The binder covers a patch of acireductone dioxygenase, here from a protostome, where several strands meet a helix and neighbouring loops. The surface mixes aliphatic and aromatic side chains with acidic and basic ones.

Target sequence: MVQAWYMNDDVSEENRQEELHLSPPEFIDLDQLYAKTGVLYWKINADDYEKDELYAKIRSDRGYSYQDNLELSRDRIADYEQKCKIFFTEHIHSDEEIRFVLNGSGYFDVRDHEDKWIRIKVEKNDLIVLPAGIYHRFTLDKKDYIKVIRLFVGEPVWTAINRPADDHPARVRYLQSKA

The binder is a largely helical miniprotein of 67 residues, and in its starting form it cannot be placed reliably on the target.

Starting sequence: QSLREQGLDAIAESRRVLRYGLGMDNVQRVSKKLKDLRDKLEKEGGNEEVKRQIQELIDRVYEHIQI

Predicted starting complex, target first:
């Protein structure tokens, strides 16, 4: 089951891969997560997703015609530490970000409309959708491994636009949808 | 096969993967191959144009690797 919480903002290179709970912890359920951010979630059996009716319906309903696999580990990524720093740089995309975890785990951090960080733990069977224009970042947890399916409508554009990006059309549209 | 020849083969393969959009599995495979060859060529010395082209392709492949 996916978990989300407001995080401790005292983040460093030394602790970024920790859960970073507040004291006391402030958990956010899925309905609250959607209400605060627009983030969507489904649970899909990663060992049998090719035959899964819900997975097929999500792709059909949302137009996710493109699919690939991305596997992050030290031995697969040139300049792994530098790439991890890039992933953890706050940014937006012009399109929604759809990731379905096949194995491993990690954290997606997203800003709510009060500009507070919410940390979302994702692991095997989690399908998550970050809205286009949401400020976010990613880090692996201490296991340093994740394998995901990436979905996209049509041909993918993976470009990250680092904050500040408040004038970007996708950011403007995102804020209007949450008015 | 010399490291130079392996490098030229990897360069050609990487360009095909990017040009024809052959998928992320192929992108990650060529990324690892380019990294391994860069490291070997640095130890050997020489082959500066091959090393330059390898680094250019590492950078281009790098842009496709987004979580």
């Amino acid at each position: 089951m996916v978990q989300a919480w407001y995080m401790n903002d005292d983040v460093s290179e030394e602790n970024r891969q920790e859960e970073l709970h507040l004291s006391p912890p402030e958990f956010i359920d899925l309905d609250q997560l959607y209400a605060k951010t627009g983030v969507l979630y489904w649970k899909i059996n990663a060992d049998d997703y090719e035959k899964d009716e819900l997975y097929a319906k999500i792709r059909s309903d949302r137009g996710y015609s493109y699919q690939d696999n991305l596997e992050l580990s030290r031995d697969r990524i040139a300049d792994y530490e530098q790439k991890c720093k890039i992933f953890f740089t706050e940014h937006i995309h012009s399109d929604e970000e759809i990731r379905f975890v096949l194995n491993g785990s990690g954290y997606f951090d997203v800003r709510d409309h009060e500009d507070k960080w919410i940390r979302i733990k994702v692991e095997k069977n989690d399908l998550i959708v970050l809205p286009a224009g949401i400020y976010h970042r990613f880090t692996l947890d201490k296991k340093d491994y994740i394998k995901v399916i990436r979905l996209f409508v049509g041909e993918p554009v993976w470009t990250a636009i680092n904050r500040p990006a408040d004038d970007h059309p996708a950011r403007v549209r995102y804020l209007q949808s949450k008015a | 096969q010399s490291l130079r020849e392996q490098g030229l083969d990897a360069i050609a393969e990487s360009r095909r993967v990017l040009r024809y959009g052959l998928g992320m599995d192929n992108v990650q495979r060529v990324s690892k191959k380019l990294k391994d060859l860069r490291d070997k060529l640095e130890k050997e010395g020489g082959n500066e144009e091959v090393k330059r082209q390898i680094q250019e392709l590492i950078d281009r492949v790098y842009e496709h690797i987004q979580i």

None of these binders has been made or assayed, so all structures and binding effects are predictions. Each trial applies its replacements to the incumbent, the best design so far, and is compared with it.

## Trial 1: I65K

With I65K, predicted affinity is lower, and the starting design remains the incumbent. The replacement puts a positive charge in place of a hydrophobic side chain in the binder's C-terminal loop. Neither version has a well-defined position on the target, so contacts cannot explain the loss.

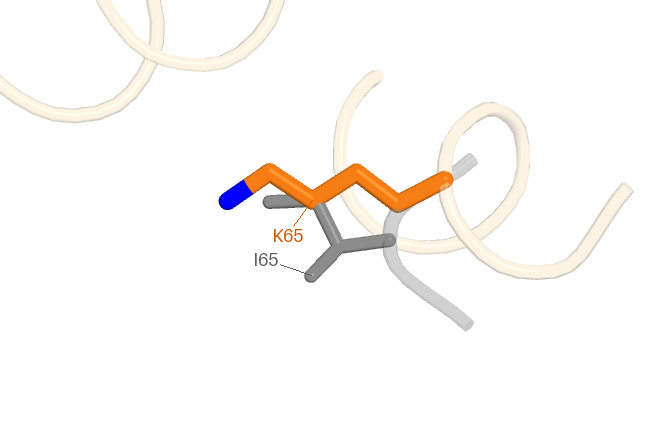
I65K, with the old binder laid onto the new pose, the old side chain gray and the new one orange; target residues, blue in other close-ups, are too distant to be drawn. Only one of the repeated predictions is pictured each time, with dashes for its possible hydrogen bonds; the text goes by what most predictions agree on, which may be fewer bonds.

## Trial 2: S31E/Y62N

S31E/Y62N leaves predicted binding essentially unchanged. This variant does settle into a defined pose, in which Glu31 on the binder's second helix forms a salt bridge with target Lys83, while Asn62 on its third helix only grazes that lysine. The charge pairing is plausible, but it comes with no overall advantage, and neither replacement is kept.

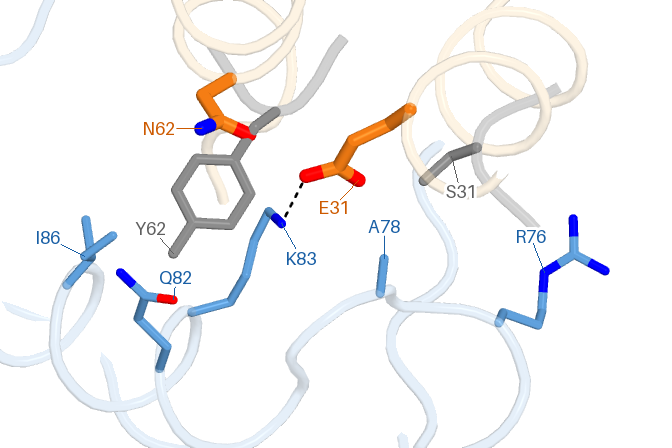
S31E/Y62N with target Arg76, Ala78, Gln82, Lys83 and Ile86.

## Trial 3: Q66I/I67K

Predicted binding is reduced by Q66I/I67K. The binder's penultimate residue turns from polar to hydrophobic, and its last from hydrophobic to charged. Placement is uncertain before and after, so the loss cannot be traced to a contact or to either replacement alone.

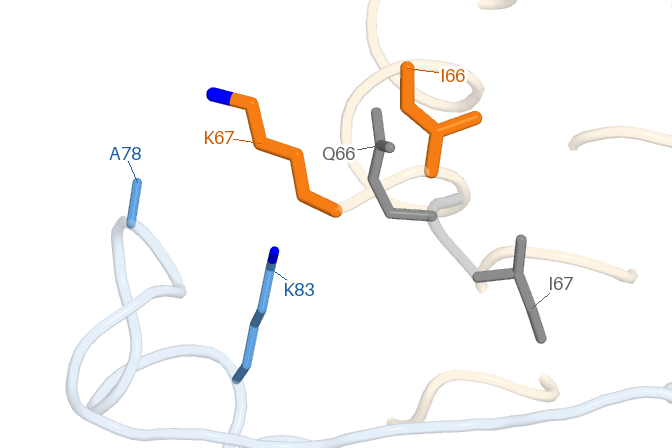
Q66I/I67K near target Ala78 and Lys83, with the old binder laid onto the new pose.

## Trial 4: R38I/I65L

R38I/I65L gives about the same predicted affinity as the incumbent. One replacement removes a positive charge from the binder's second helix, and the other reshapes a hydrophobic side chain in its terminal loop. The binder still finds no dependable orientation, and the pair is dropped.

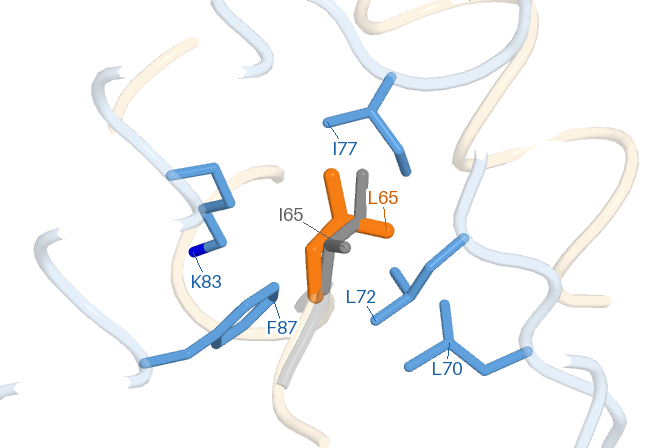
I65L with target Leu70, Leu72, Ile77, Lys83 and Phe87.

## Trial 5: E63F/I67F

Predicted affinity is lower with E63F/I67F. Aromatic rings replace an acid on the binder's third helix and the isoleucine at its tip. The added hydrophobic surface does not produce a trustworthy pose, which leaves no firm contacts from which to judge either ring.

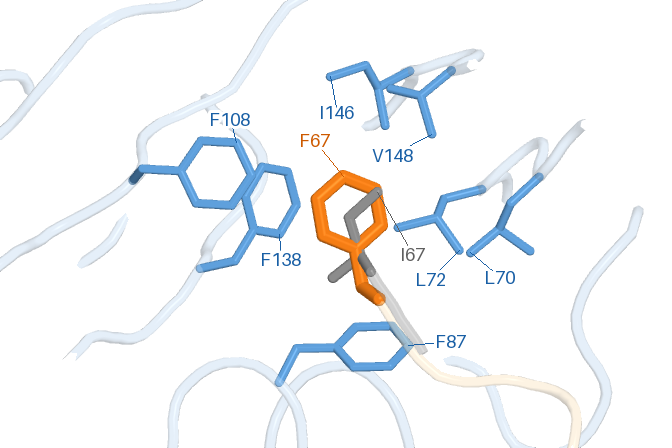
I67F among target Leu70, Leu72, Phe87, Phe108, Phe138, Ile146 and Val148.

## Trial 6: H64I/I67D

H64I/I67D reduces predicted binding, so the starting design stays. The end of the binder's third helix becomes more hydrophobic, and its last residue gains a carboxylate beside that of the C-terminus. With both poses uncertain, the structural cause is unresolved.

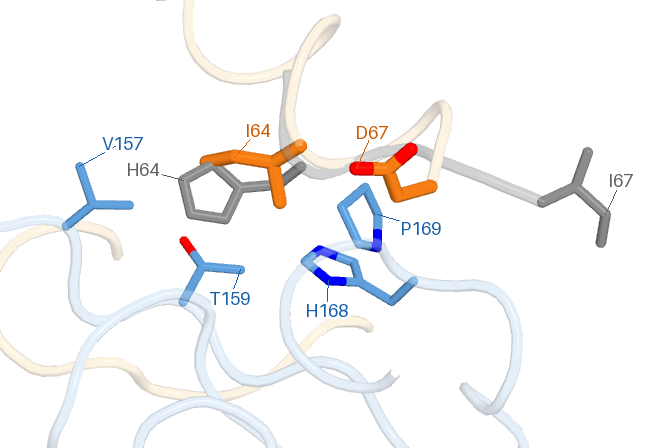
H64I/I67D near target Val157, Thr159, His168 and Pro169, with the old binder laid onto the new pose.

## Trial 7: K35H

With K35H, predicted affinity is far higher, and this variant becomes the incumbent. The binder now has a defined pose, with His35 on its second helix resting against Ala78 in a target loop. Binder Ile67 sits in a hydrophobic pocket formed by target Leu70, Leu72, Phe87, Phe138 and Val148, and its backbone hydrogen-bonds to target Arg99.

A compact, mostly neutral side chain may suit the spot beside Ala78 better than a long, charged lysine. That small contact does not by itself explain so large a gain.

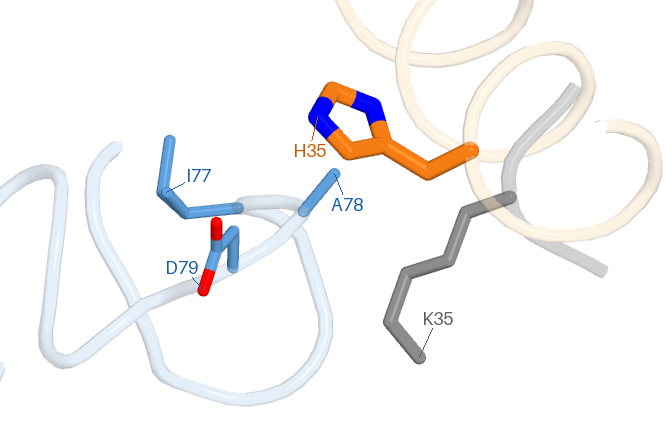
K35H beside target Ile77, Ala78 and Asp79.

## Trial 8: H35N

H35N lowers predicted affinity, and histidine is retained. Binder Asn35 still lies against target Ala78, while elsewhere binder His64 loses its packing against target Trp158. The ring may support the pose better than the smaller amide in this particular design, but the local contacts do not distinguish them.

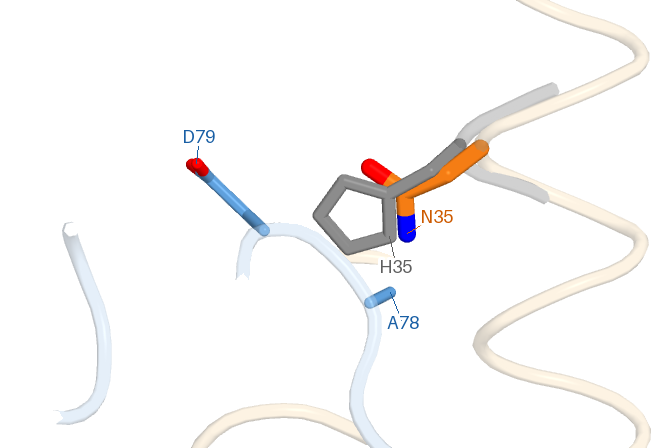
H35N beside target Ala78 and Asp79.

## Trial 9: Q66N/I67V

For Q66N/I67V, predicted binding is reduced. Binder residue 66 keeps its backbone hydrogen bond to target Arg150, but exchanges packing against target Trp158 for a hydrogen bond to that residue's backbone. Binder Val67 picks up target Phe108 while losing Leu70, Val148 and the backbone bond to Arg99. The shorter side chains may seat the tail less well, though their effects cannot be separated.

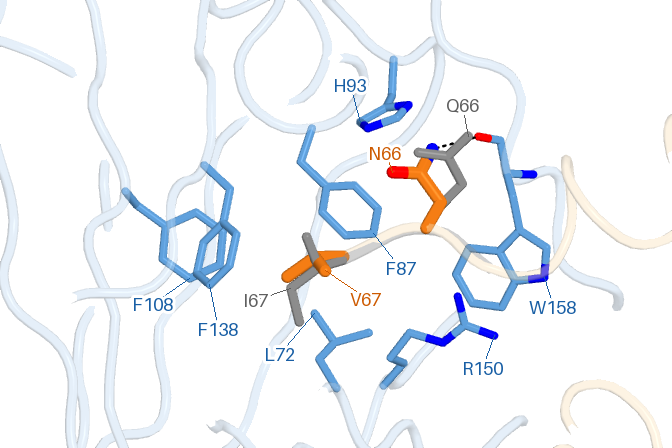
Q66N/I67V with target residues including Leu72, Phe87, Phe108, Phe138, Arg150 and Trp158.

## Trial 10: Y62D/I67F

Y62D/I67F improves predicted binding, and both replacements are carried forward. Binder Phe67 keeps the isoleucine's contacts, including the backbone bond to target Arg99, and also reaches target Phe108 and Ile146. Binder Asp62 retains a backbone hydrogen bond to target Lys83 but gives up the tyrosine's packing against Lys83 and Ile86. Binder His64 also stops packing against target Trp158.

A phenyl ring plausibly fills this partly aromatic pocket more fully, and an acid near Lys83 may be electrostatically favorable. Either replacement, or both, could account for the gain.

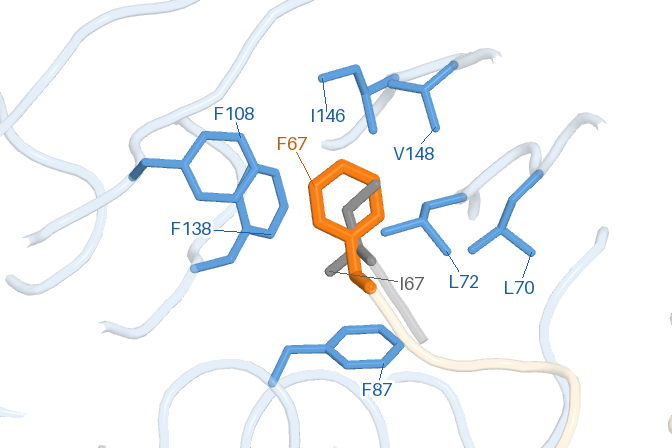
I67F with target Leu70, Leu72, Phe87, Phe108, Phe138, Ile146 and Val148.

## Trial 11: Q28F/S31A

Predicted affinity is far lower with Q28F/S31A. Gln28, on the binder's second helix, lies against target Leu70 and hydrogen-bonds to the backbone of target Glu71. Phenylalanine keeps the Leu70 contact and adds target Ile77, but its side chain cannot form that bond. Binder residue 31 only brushes target Ala78 in either form.

Leaving a strand's backbone group without its partner is a likely cost. A new salt bridge between binder Asp25 and target Arg76 does not rescue the variant.

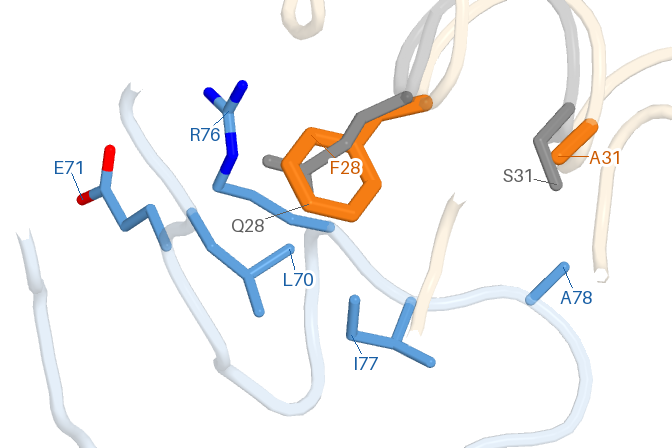
Q28F/S31A with target Leu70, Glu71, Arg76, Ile77 and Ala78.

## Trial 12: M24I/Q28F

M24I/Q28F greatly reduces predicted binding. Binder Met24 spans target Asp68 and Asn69, whereas the branched isoleucine reaches only Asp68. Binder Phe28 again lacks the bond to target Glu71. Farther away, binder His35 gains contact with target Asp79, and binder Asp62 gains packing and a salt bridge with target Lys83, but the backbones of binder Asp62 and Ile65 lose their bonds to that lysine.

Two large losses now share Q28F, which points to the glutamine as important, although neither trial changes it alone.

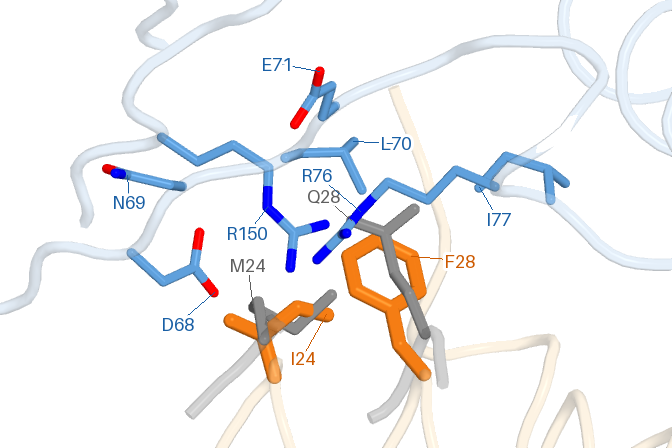
M24I/Q28F with target residues including Asp68, Asn69, Leu70, Glu71 and Ile77.

## Trial 13: H64I

Predicted binding is about the same with H64I, so the incumbent stands. Binder Ile64 preserves the backbone hydrogen bond to target Arg150 and adds packing against target Trp158. Binder Asp25 also gains a salt bridge to target Arg76, and binder Glu63 a hydrogen bond to target Thr159. These additions bring no net benefit, suggesting that position 64 engages the target mainly through its backbone.

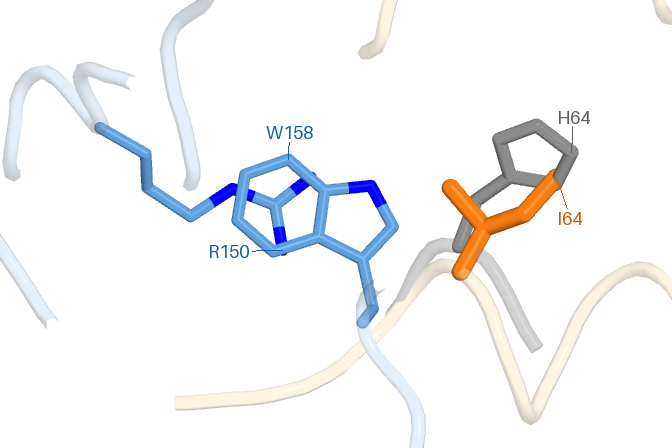
H64I beside target Arg150 and Trp158.

## Trial 14: E63A/F67I

E63A/F67I leaves predicted affinity roughly level and is not adopted. Binder residue 63 makes only marginal contact with target Trp158, as either glutamate or alanine. Binder Ile67 gives up target Phe108 and Ile146 but holds the rest of the pocket and the backbone bond to target Arg99. Isoleucine therefore appears adequate, unless E63A masks a loss, which cautions against crediting trial 10 to phenylalanine alone.

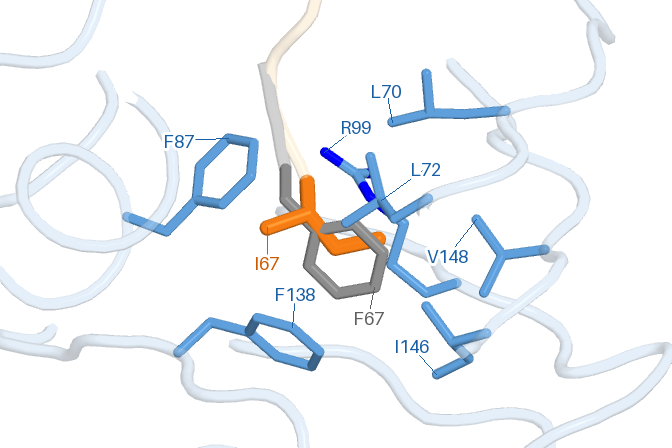
F67I with target Leu70, Leu72, Phe87, Arg99, Phe138, Ile146 and Val148.

## Trial 15: D25T/F67Y

With D25T/F67Y, predicted binding is sharply reduced. Binder residue 25 has no persistent target contact in either form. Binder Tyr67 touches the same pocket residues as phenylalanine but loses the backbone bond to target Arg99. The backbone bonds from binder Asp62 and Ile65 to target Lys83 also disappear, although Asp62 gains a salt bridge there.

A hydroxyl is costly to bury among nonpolar side chains and may shift the whole tail. A contribution from D25T cannot be excluded.

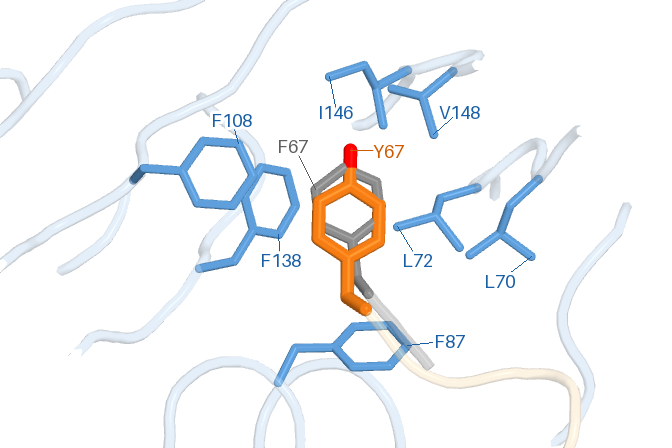
F67Y among target Leu70, Leu72, Phe87, Phe108, Phe138, Ile146 and Val148.

## Trial 16: D62S/F67L

D62S/F67L gives lower predicted affinity. Binder Ser62 keeps the backbone bond to target Lys83 and adds a side-chain hydrogen bond, but lacks the negative charge. Binder Leu67 loses target Phe108 and Ile146, along with the backbone bond to Arg99.

Leucine touches the same pocket residues as the tolerated isoleucine of trial 14. The missing Arg99 bond or the lost charge is thus a likelier explanation than pocket coverage alone.

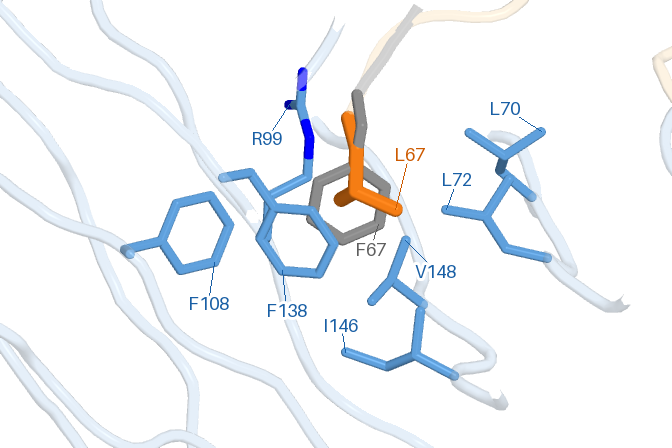
F67L with target Leu70, Leu72, Arg99, Phe108, Phe138, Ile146 and Val148.

## Trial 17: K32I/H64K

Predicted affinity is higher with K32I/H64K, which becomes the incumbent. On the binder's second helix, Ile32 keeps the lysine's contacts with target Arg76 and Ala78 and adds Ile77. Binder Lys64 makes the same backbone bond to target Arg150 as histidine.

Isoleucine offers the target loop a nonpolar surface and removes a positive charge near Arg76. That makes K32I the more evident explanation, but no variant separates it from H64K.

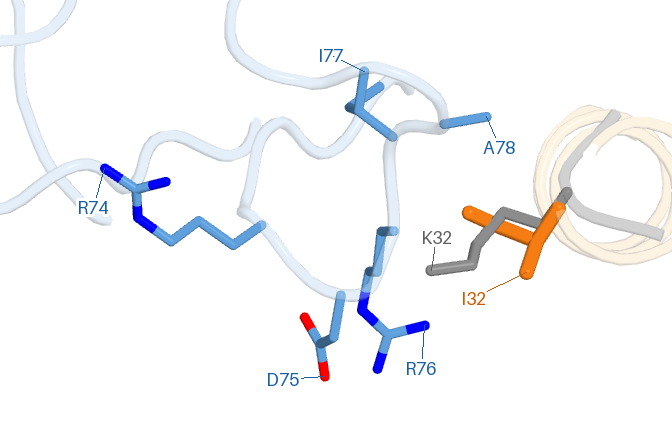
K32I beside target Arg74, Asp75, Arg76, Ile77 and Ala78.

## Trial 18: H35N

On this incumbent, H35N leaves predicted binding effectively unchanged, and histidine stays. Either side chain rests against target Ala78, while binder Asp62 trades its backbone bond to target Lys83 for a salt bridge. The same replacement is unfavorable in trial 8, so the replacements adopted since then may make the pose less dependent on histidine.

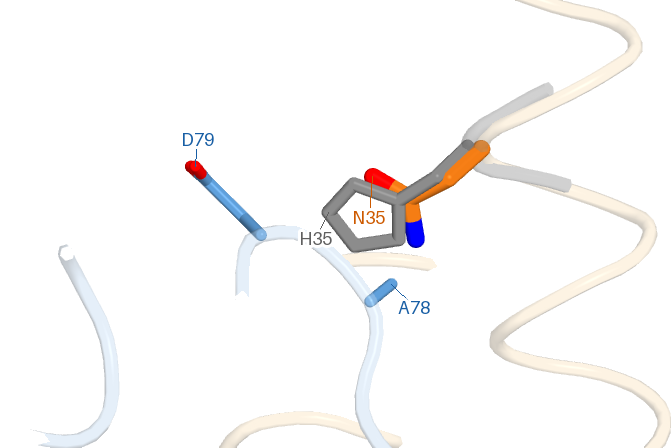
H35N with target Ala78 and Asp79.

## The best design and what the target favors

The best design is the incumbent from trial 17. It carries K32I/K35H/Y62D/H64K/I67F, has a confidently modelled interface, and has far higher predicted affinity than the start.

Final sequence: QSLREQGLDAIAESRRVLRYGLGMDNVQRVSIKLHDLRDKLEKEGGNEEVKRQIQELIDRVDEKIQF

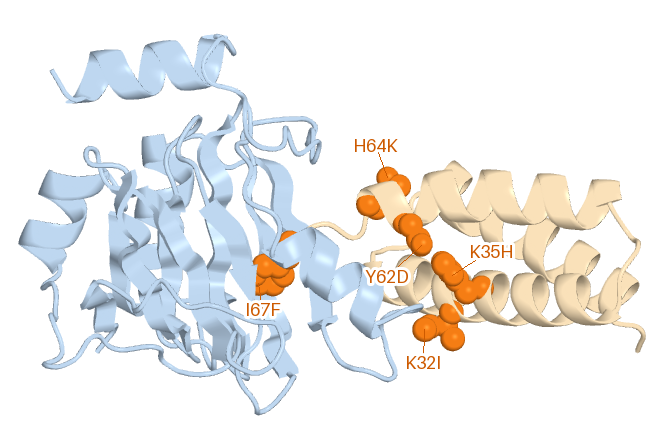
The whole final complex, with the target pale blue, the binder pale orange and the side chains that differ from the start as orange spheres.

The predictions favor a binder that engages two neighbouring areas. In the first, its second helix follows a target strand and loop. Binder Met24 covers target Asp68 and Asn69, and binder Gln28 lies against target Leu70 while hydrogen-bonding to the backbones of Glu71 and Arg76. A hydrophobic residue at binder position 32 appears to suit the loop from Arg76 to Ala78. Position 35 favors histidine over lysine, the clearest gain from a single replacement, and accepts asparagine in only one of the two backgrounds tried.

In the second, the binder's last residue enters the pocket lined by target Leu72, Phe87, Phe108, Phe138, Ile146 and Val148. Phenylalanine or isoleucine fits here while preserving the backbone bond to target Arg99. Other backbone bonds hold the approach to the pocket, from binder positions 62 and 65 to target Lys83 and from 64 and 66 to target Arg150. Binder Gln66 also rests against target Trp158, and an acid at binder position 62 may help.

The predictions argue against phenylalanine at binder position 28 and tyrosine at 67, and less strongly against valine, leucine or a charged residue at 67, although all of these come from paired replacements. Lysine at 65 is unfavorable in the starting design. Extra contacts alone do not reliably improve predicted binding, and the favored designs combine nonpolar packing with intact hydrogen bonds at binder Gln28 and along the tail.